Student: The target is a transcriptional regulator from Gammaproteobacteria, possibly just one domain of it. Its site spans helical segments and nearby loop and strand residues.

Target sequence: MKARIGIMSNALVQKYMLAIASGKYHREADEPKIWFVSINALGQILNPENIALLRLMTKHQPETISELAALSNRQLSNLSVTLQTLNGHGFVELIKTGRKVKPKALYTDFEIIVDSAFEARINAA

Starting antibody Fv: VH: QVQLVQSGAEVKKPGASVKVSCKASGYTYTIDFSHWVRQAPGQGLEWMGRILPRFGFTKYAPRLQDRVTMTRDTSTSTVYMELSSLRSEDTAVYYCARDDDDDDDDTISLAYWGQGTTVTVSS VL: DVVMTQSPLSLPVTLGQPASISCKSSQSLLNPNGNNVLNWFQQRPGQSPRRLIYKASTRDSGVPDRFSGSGSGTDFTLKISRVEAEDVGVYYCMQSLEYPWTFGQGTRLEIK

Backbone model:
Amino acid sequence: MKARIGIMSNALVQKYMLAIASGKYHREADEPKIWFVSINALGQILNPENIALLRLMTKHQPETISELAALSNRQLSNLSVTLQTLNGHGFVELIKTGRKVKPKALYTDFEIIVDSAFEARINAA
Amino acid sequence: QVQLVQSGAEVKKPGASVKVSCKASGYTYTIDFSHWVRQAPGQGLEWMGRILPRFGFTKYAPRLQDRVTMTRDTSTSTVYMELSSLRSEDTAVYYCARDDDDDDDDTISLAYWGQGTTVTVSS
Amino acid sequence: DVVMTQSPLSLPVTLGQPASISCKSSQSLLNPNGNNVLNWFQQRPGQSPRRLIYKASTRDSGVPDRFSGSGSGTDFTLKISRVEAEDVGVYYCMQSLEYPWTFGQGTRLEIK
Repeated sequence: MKARIGIMSNALVQKYMLAIASGKYHREADEPKIWFVSINALGQILNPENIALLRLMTKHQPETISELAALSNRQLSNLSVTLQTLNGHGFVELIKTGRKVKPKALYTDFEIIVDSAFEARINAA
Repeated sequence: QVQLVQSGAEVKKPGASVKVSCKASGYTYTIDFSHWVRQAPGQGLEWMGRILPRFGFTKYAPRLQDRVTMTRDTSTSTVYMELSSLRSEDTAVYYCARDDDDDDDDTISLAYWGQGTTVTVSS
Repeated sequence: DVVMTQSPLSLPVTLGQPASISCKSSQSLLNPNGNNVLNWFQQRPGQSPRRLIYKASTRDSGVPDRFSGSGSGTDFTLKISRVEAEDVGVYYCMQSLEYPWTFGQGTRLEIK
């Protein structure tokens, strides 16, 4: 499944989220669930190396961060930081089983959406 | 072409251990997982676990994890499956299997199968 | 664990007639790429399993086009358009989406 990523100012994203939480706005099925303030901000997180990492997780199904580090030829400490960042943005799930953490990619393909009509709708709410 | 050649048939007593080998030949990438699947007489297929031969990382089926050990020798392109504390229920044909090395998708499967190794556990 | 349920478990078929085997999973087999991680294997008498289909519908190299796979999510079907004598054996579905990997019980195809 493709991730639908919205580009919208932080103020509008906060307004959007508040409207959903308060019941004033009901999310449509195709609306983005992941939001960034800019394309530059998105690019810091979804760079080519991190997209390759998501695809590697999907294909090889590593059971631990150590396995993923070996498969991706990354330093374990740097990988852990990257995975926390990707998890915080909703691209990766970190599944605890005892003392081990399984990294799971939620997406490998992406649609980037900038929708001025949607922004206007949220701003008017 | 990848070929998987397994060691010969084994007859064991209950309580013993068995170690089955699987040698890969042809061109392979060491990052692909090697899997073991067994089949009791007249029964279906059961996945036992897998090993990443380059690094030695393993994952075992929960039903077997206390008795199964998978190892490898990268210099000979061989993986091993050892099953300890054998019972009569462990009588089966044991297969090694691997996915192919073609970059055709973002999924893995079992494209190549060894010929099978019959292990008989009897008193 | 993902439970894989095949039906029928025994399938007698007249030569030249179609055959259809159902496989149902206890949870969706869609991965993040939108691929169904569902495999079909054939095991002829006395032989190792042979992969027929992967990704639910992609035929493996050398598999005759009378074999086809379909379905998505939790419901999958293997079809043989015209059964030949060489098709006798047991057919298994398997999910390879998450560990432990699990097989269906098998469907024994026999000629009437």

How do they meet?

Tutor: VH Arg50 and VH Lys59 form salt bridges with target Glu67 and Glu63, respectively, while VL Pro32 rests against target Thr58, Leu106 and Tyr107. Numbering runs sequentially along each chain. All structures are computed, and each mutation's effect is inferred from the predicted interface rather than measured.

Student: What does VL N33E/Y99T do in the first round?

Tutor: It is predicted to be damaging, so the starting design remains our template, the best design so far. There, VL Asn33 hydrogen-bonds to target Thr108 and VL Tyr99 lies against target Glu63. The variant cannot be placed reliably, leaving its contacts unknown.

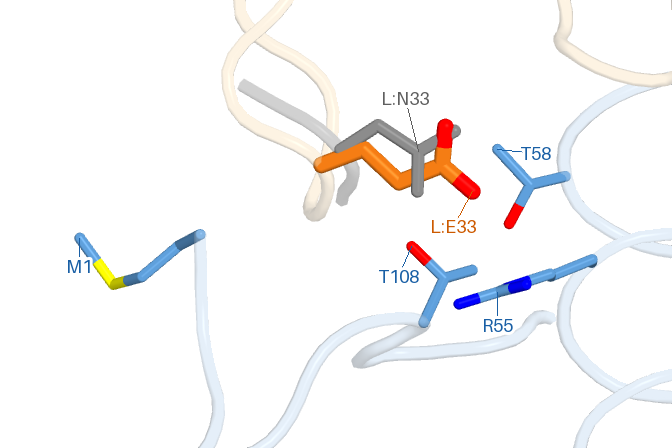
VL N33E is overlaid on the template's pose near target Met1, Arg55, Thr58 and Thr108, with the old side chain gray, the new one orange and target residues blue. In every panel, a dashed line is a polar contact in that particular model; the description keeps to bonds found in a majority of the models.

Student: What about VH F55Y/D103S/T107S?

Tutor: The modelled interface deteriorates, and the template stays. VH Phe55 normally covers target Ala70, while VH Asp103 and Thr107 graze target Lys59. A hydroxyl might be unwelcome beside alanine's methyl group, but without a dependable structure that is a guess.

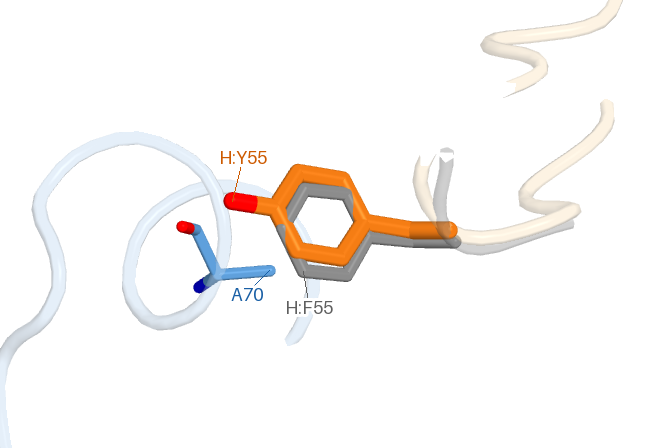
VH F55Y is superimposed on the template's pose beside target Ala70.

Student: And VH T107V alone?

Tutor: That is a predicted gain, and it becomes the template. Valine swaps threonine's hydroxyl for a methyl and still only brushes target Lys59. However, VH Asp105 gains a backbone hydrogen bond to that lysine, so the benefit may come indirectly, through the shape of CDR-H3.

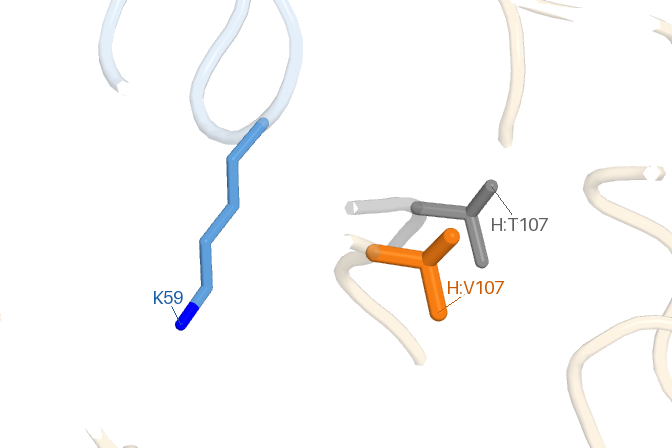
VH T107V appears with target Lys59.

Student: How does VH F33Y with VL N33A fare?

Tutor: The modelled interface improves, and both are kept. In CDR-H1, VH Phe33 contacts target His60 and Leu71; tyrosine lies against target His60 and Glu67 and hydrogen-bonds to the latter. Its hydroxyl plausibly suits that carboxylate. Meanwhile, VL positions 32 and 33 lose backbone hydrogen bonds to target Thr108, and the alanine only skims the surface. The round cannot separate the two mutations' effects.

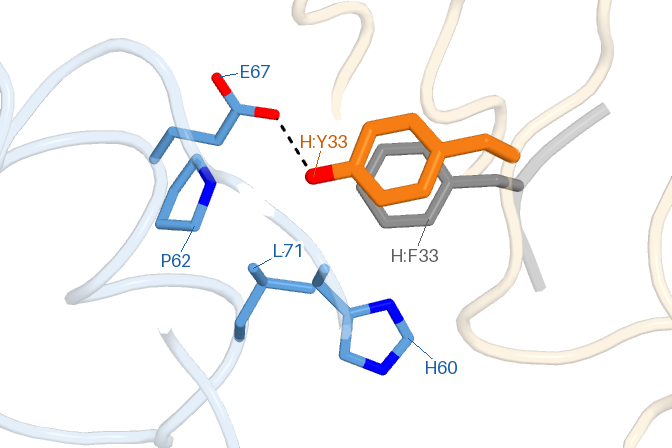
VH F33Y is shown among target His60, Pro62, Glu67 and Leu71.

Student: What follows from VH D104K with VL L97F/Y99N?

Tutor: The set is predicted to be advantageous and joins the template. In CDR-L3, two glancing contacts give way to hydrogen bonds: a backbone bond from VL Phe97 to target Gln61, and one from VL Asn99 to target Glu63, a natural partner for an amide. VH Arg50 also gains bonds to the backbone of target His60 and Gln61, although VH Leu52 leaves target Leu71. VH position 104 has no lasting contact either way, so the richer polar network is the likelier explanation.

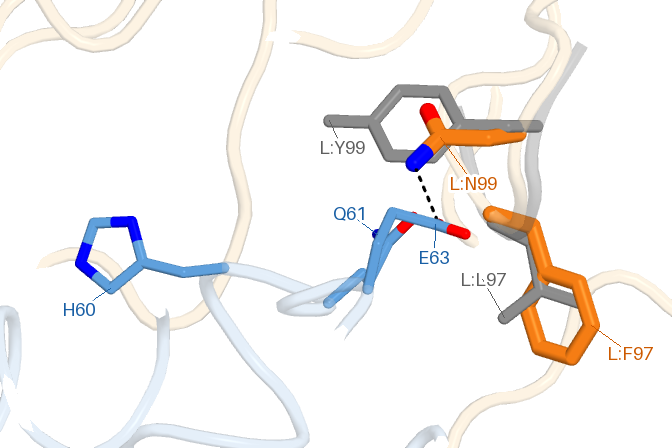
VL L97F/Y99N is drawn with target His60, Gln61 and Glu63.

Student: And VH Y33F/R50D?

Tutor: This brings a large predicted loss and is discarded. No trustworthy placement emerges, but the mutations remove both the hydroxyl and the positive charge that engage target Glu67. Aspartate could also repel that glutamate, and is probably too short to replace arginine's bonds to the target backbone.

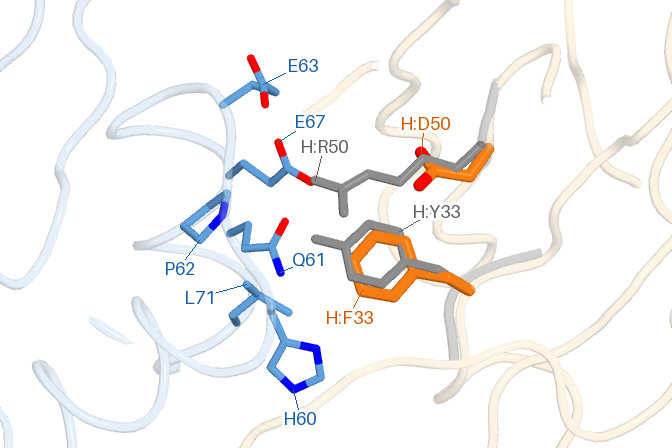
VH Y33F/R50D is overlaid on the template's pose with target His60, Gln61, Pro62, Glu63, Glu67 and Leu71.

Student: What does VH D103E do?

Tutor: It is predicted to be tolerated, with no clear change, so the template stands. Both acids only graze target Lys59, and the extra methylene seems to matter little.

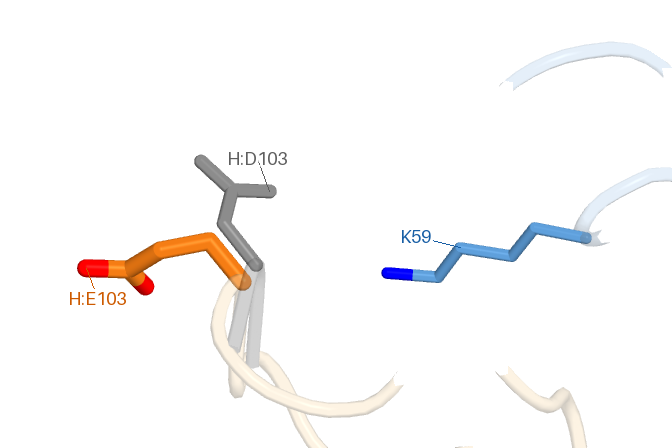
VH D103E appears beside target Lys59.

Student: How about VH D99T/I108V with VL V37L?

Tutor: The modelled interface improves, making this the template. The smaller VH Val108 keeps contact with target Lys59 but gives up target His60, against which VH Ile31 and Asp101 now settle. VH Leu52 regains target Leu71. VL Leu37 just reaches target Gln61, unlike valine, and VH position 99 still makes no steady contact. Trimming one side chain may let others fit more closely, though no single mutation can take the credit.

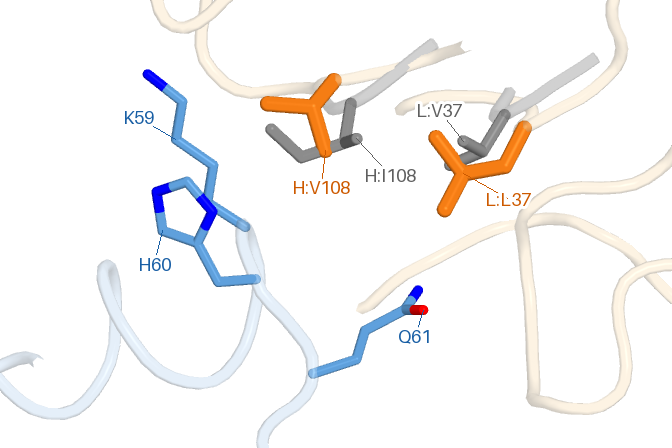
VH I108V and VL V37L are shown with target Lys59, His60 and Gln61.

Student: What happens with VH Y33E/F57Y/D102N?

Tutor: It is predicted to be damaging and is dropped. VH Glu33 retains only a faint touch on target His60, perhaps repelled by target Glu67. VH Tyr57 keeps target Ser66 and Glu67 but loses Ala70, and VH Asn102 lacks aspartate's backbone bond to target Lys59. VH Arg50's bonds to the target backbone disappear too, as does VH Asp101's packing against target His60.

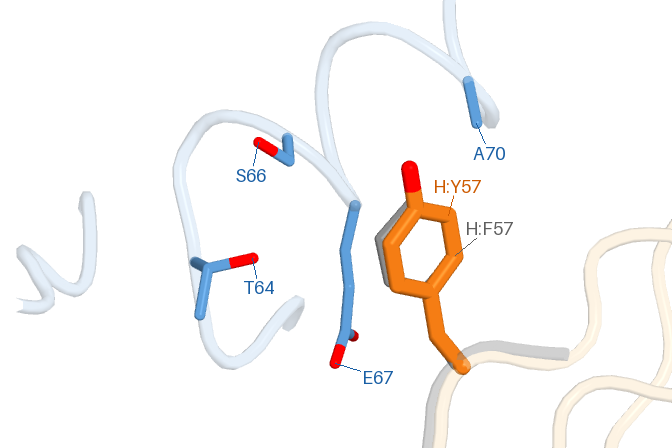
VH F57Y is drawn with target Thr64, Ser66, Glu67 and Ala70.

Student: And VH Y33W/R50Y/D102E?

Tutor: The modelled interface deteriorates sharply, so the template is unchanged. The original residues bond to target Lys59, His60, Gln61 and Glu67; the variant's position is too uncertain to read contacts from. Two bulky rings may fit poorly here, and neither can supply arginine's salt bridge.

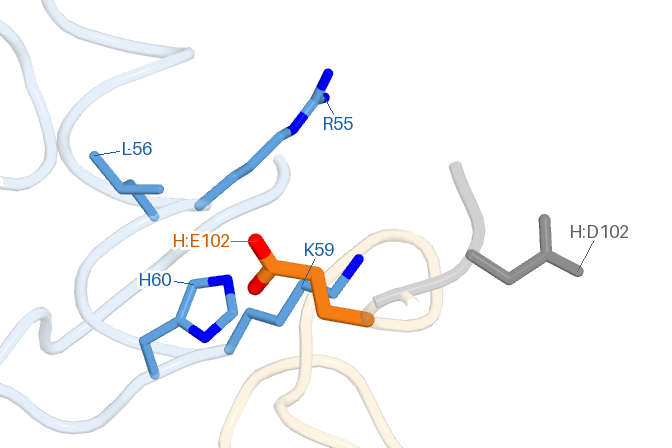
VH D102E is superimposed on the template's pose near target Arg55, Leu56, Lys59 and His60.

Student: What about VH D106E?

Tutor: The prediction is essentially neutral, and aspartate stays. Either side chain makes only marginal contact with target Lys59, and the charge is preserved.

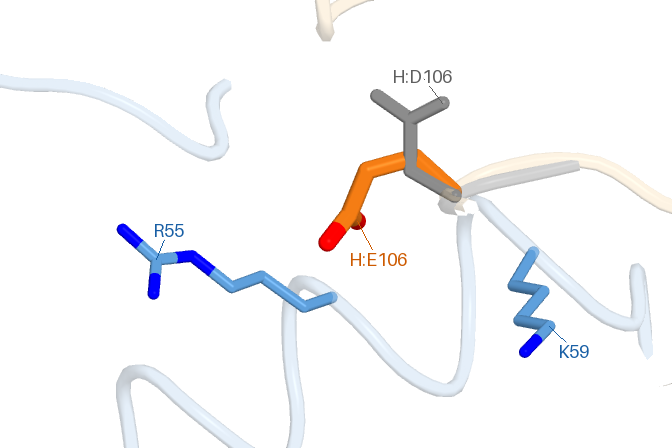
VH D106E appears with target Arg55 and Lys59.

Student: How does VH Y33F/V107T with VL F97L compare?

Tutor: Restoring these starting residues gives a predicted loss, so none is adopted. VH Phe33 still meets target Glu67 and Leu71, but lacks the hydrogen bond and the packing against target His60. VL Leu97 loses the backbone bond to target Gln61, while VH Thr107 brushes target Lys59 as valine does. VH Arg50 again releases the target backbone, suggesting that these contacts support one another.

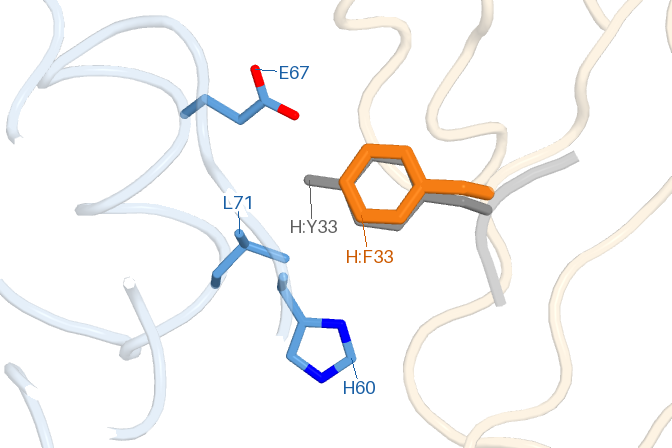
VH Y33F is shown with target His60, Glu67 and Leu71.

Student: And VH Y33L/F55W with VL E98S?

Tutor: That is predicted to be severely damaging and is set aside. VH Leu33 scarcely reaches target His60 and loses tyrosine's other contacts, while VL Ser98 loses a slight touch on target Gln61. VH Trp55 covers target Leu71 as well as Ala70, but VH Phe57 slips off that alanine and VH Arg50 loses its backbone partners. The larger ring apparently cannot offset the disruption, and may contribute to it.

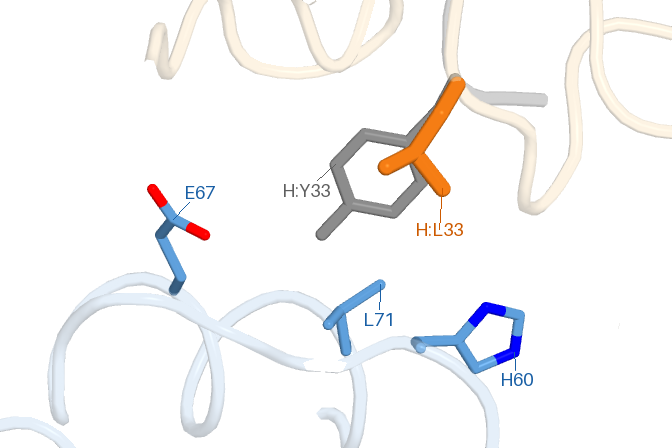
VH Y33L is drawn with target His60, Glu67 and Leu71.

Student: What does VH I31K do?

Tutor: It is predicted to be tolerated, without a clear gain, so isoleucine stays. Lysine keeps the contacts with target His60 and Leu71 and adds Leu56. Its long hydrocarbon stem probably stands in for isoleucine, but an extra contact need not mean a better interface.

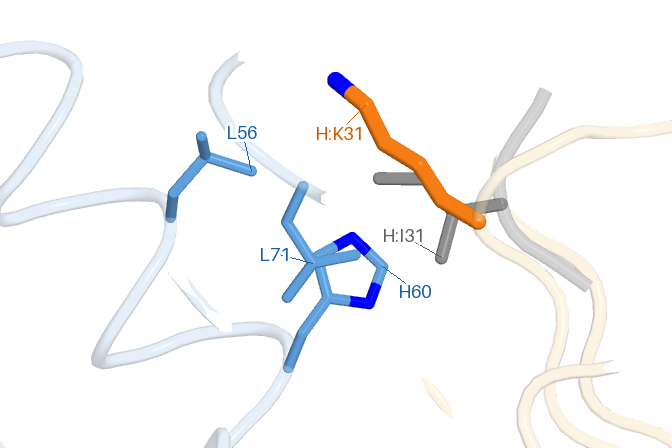
VH I31K appears among target Leu56, His60 and Leu71.

Student: Which design is best overall?

Tutor: The one carrying VH F33Y/D99T/D104K/T107V/I108V and VL N33A/V37L/L97F/Y99N, a large predicted gain over the start with a confidently modelled interface.

Its sequence: VH: QVQLVQSGAEVKKPGASVKVSCKASGYTYTIDYSHWVRQAPGQGLEWMGRILPRFGFTKYAPRLQDRVTMTRDTSTSTVYMELSSLRSEDTAVYYCARTDDDDKDDVVSLAYWGQGTTVTVSS VL: DVVMTQSPLSLPVTLGQPASISCKSSQSLLNPAGNNLLNWFQQRPGQSPRRLIYKASTRDSGVPDRFSGSGSGTDFTLKISRVEAEDVGVYYCMQSFENPWTFGQGTRLEIK

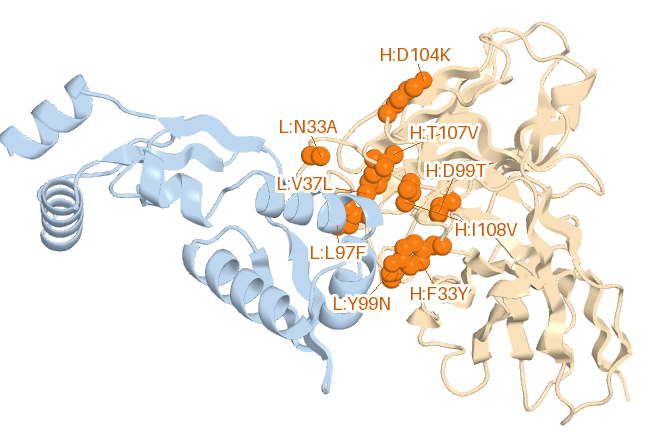
The whole final complex shows the target in pale blue and the binder in pale orange, with side chains that differ from the start as orange spheres.

Student: So what does this target want from a binder?

Tutor: The predictions favor hydrogen-bond donors and positive charges facing its glutamates: VH Tyr33 and Arg50 for target Glu67, and VH Lys59 and VL Asn99 for target Glu63. VH Arg50, VL Ser96 and VL Phe97 secure target Gln61 through bonds involving backbone. Acidic CDR-H3 residues surround target Lys59, with a salt bridge from VH Asp101 and backbone bonds from VH Asp102 and Asp105.

Around this polar center, they favor nonpolar packing: VH Ile31, Leu52, Phe55 and Phe57 over target Ala70 and Leu71, compact VH Val108 against target Lys59, and VL Pro32 against target Thr58, Leu106 and Tyr107. Valine is preferred to threonine at VH 107, while VH 31 accepts lysine and VH 103 and 106 accept glutamate.

Above all, the predictions argue against replacing VH Tyr33 or Arg50. Every round that does so brings a predicted loss, although neither residue is ever changed alone.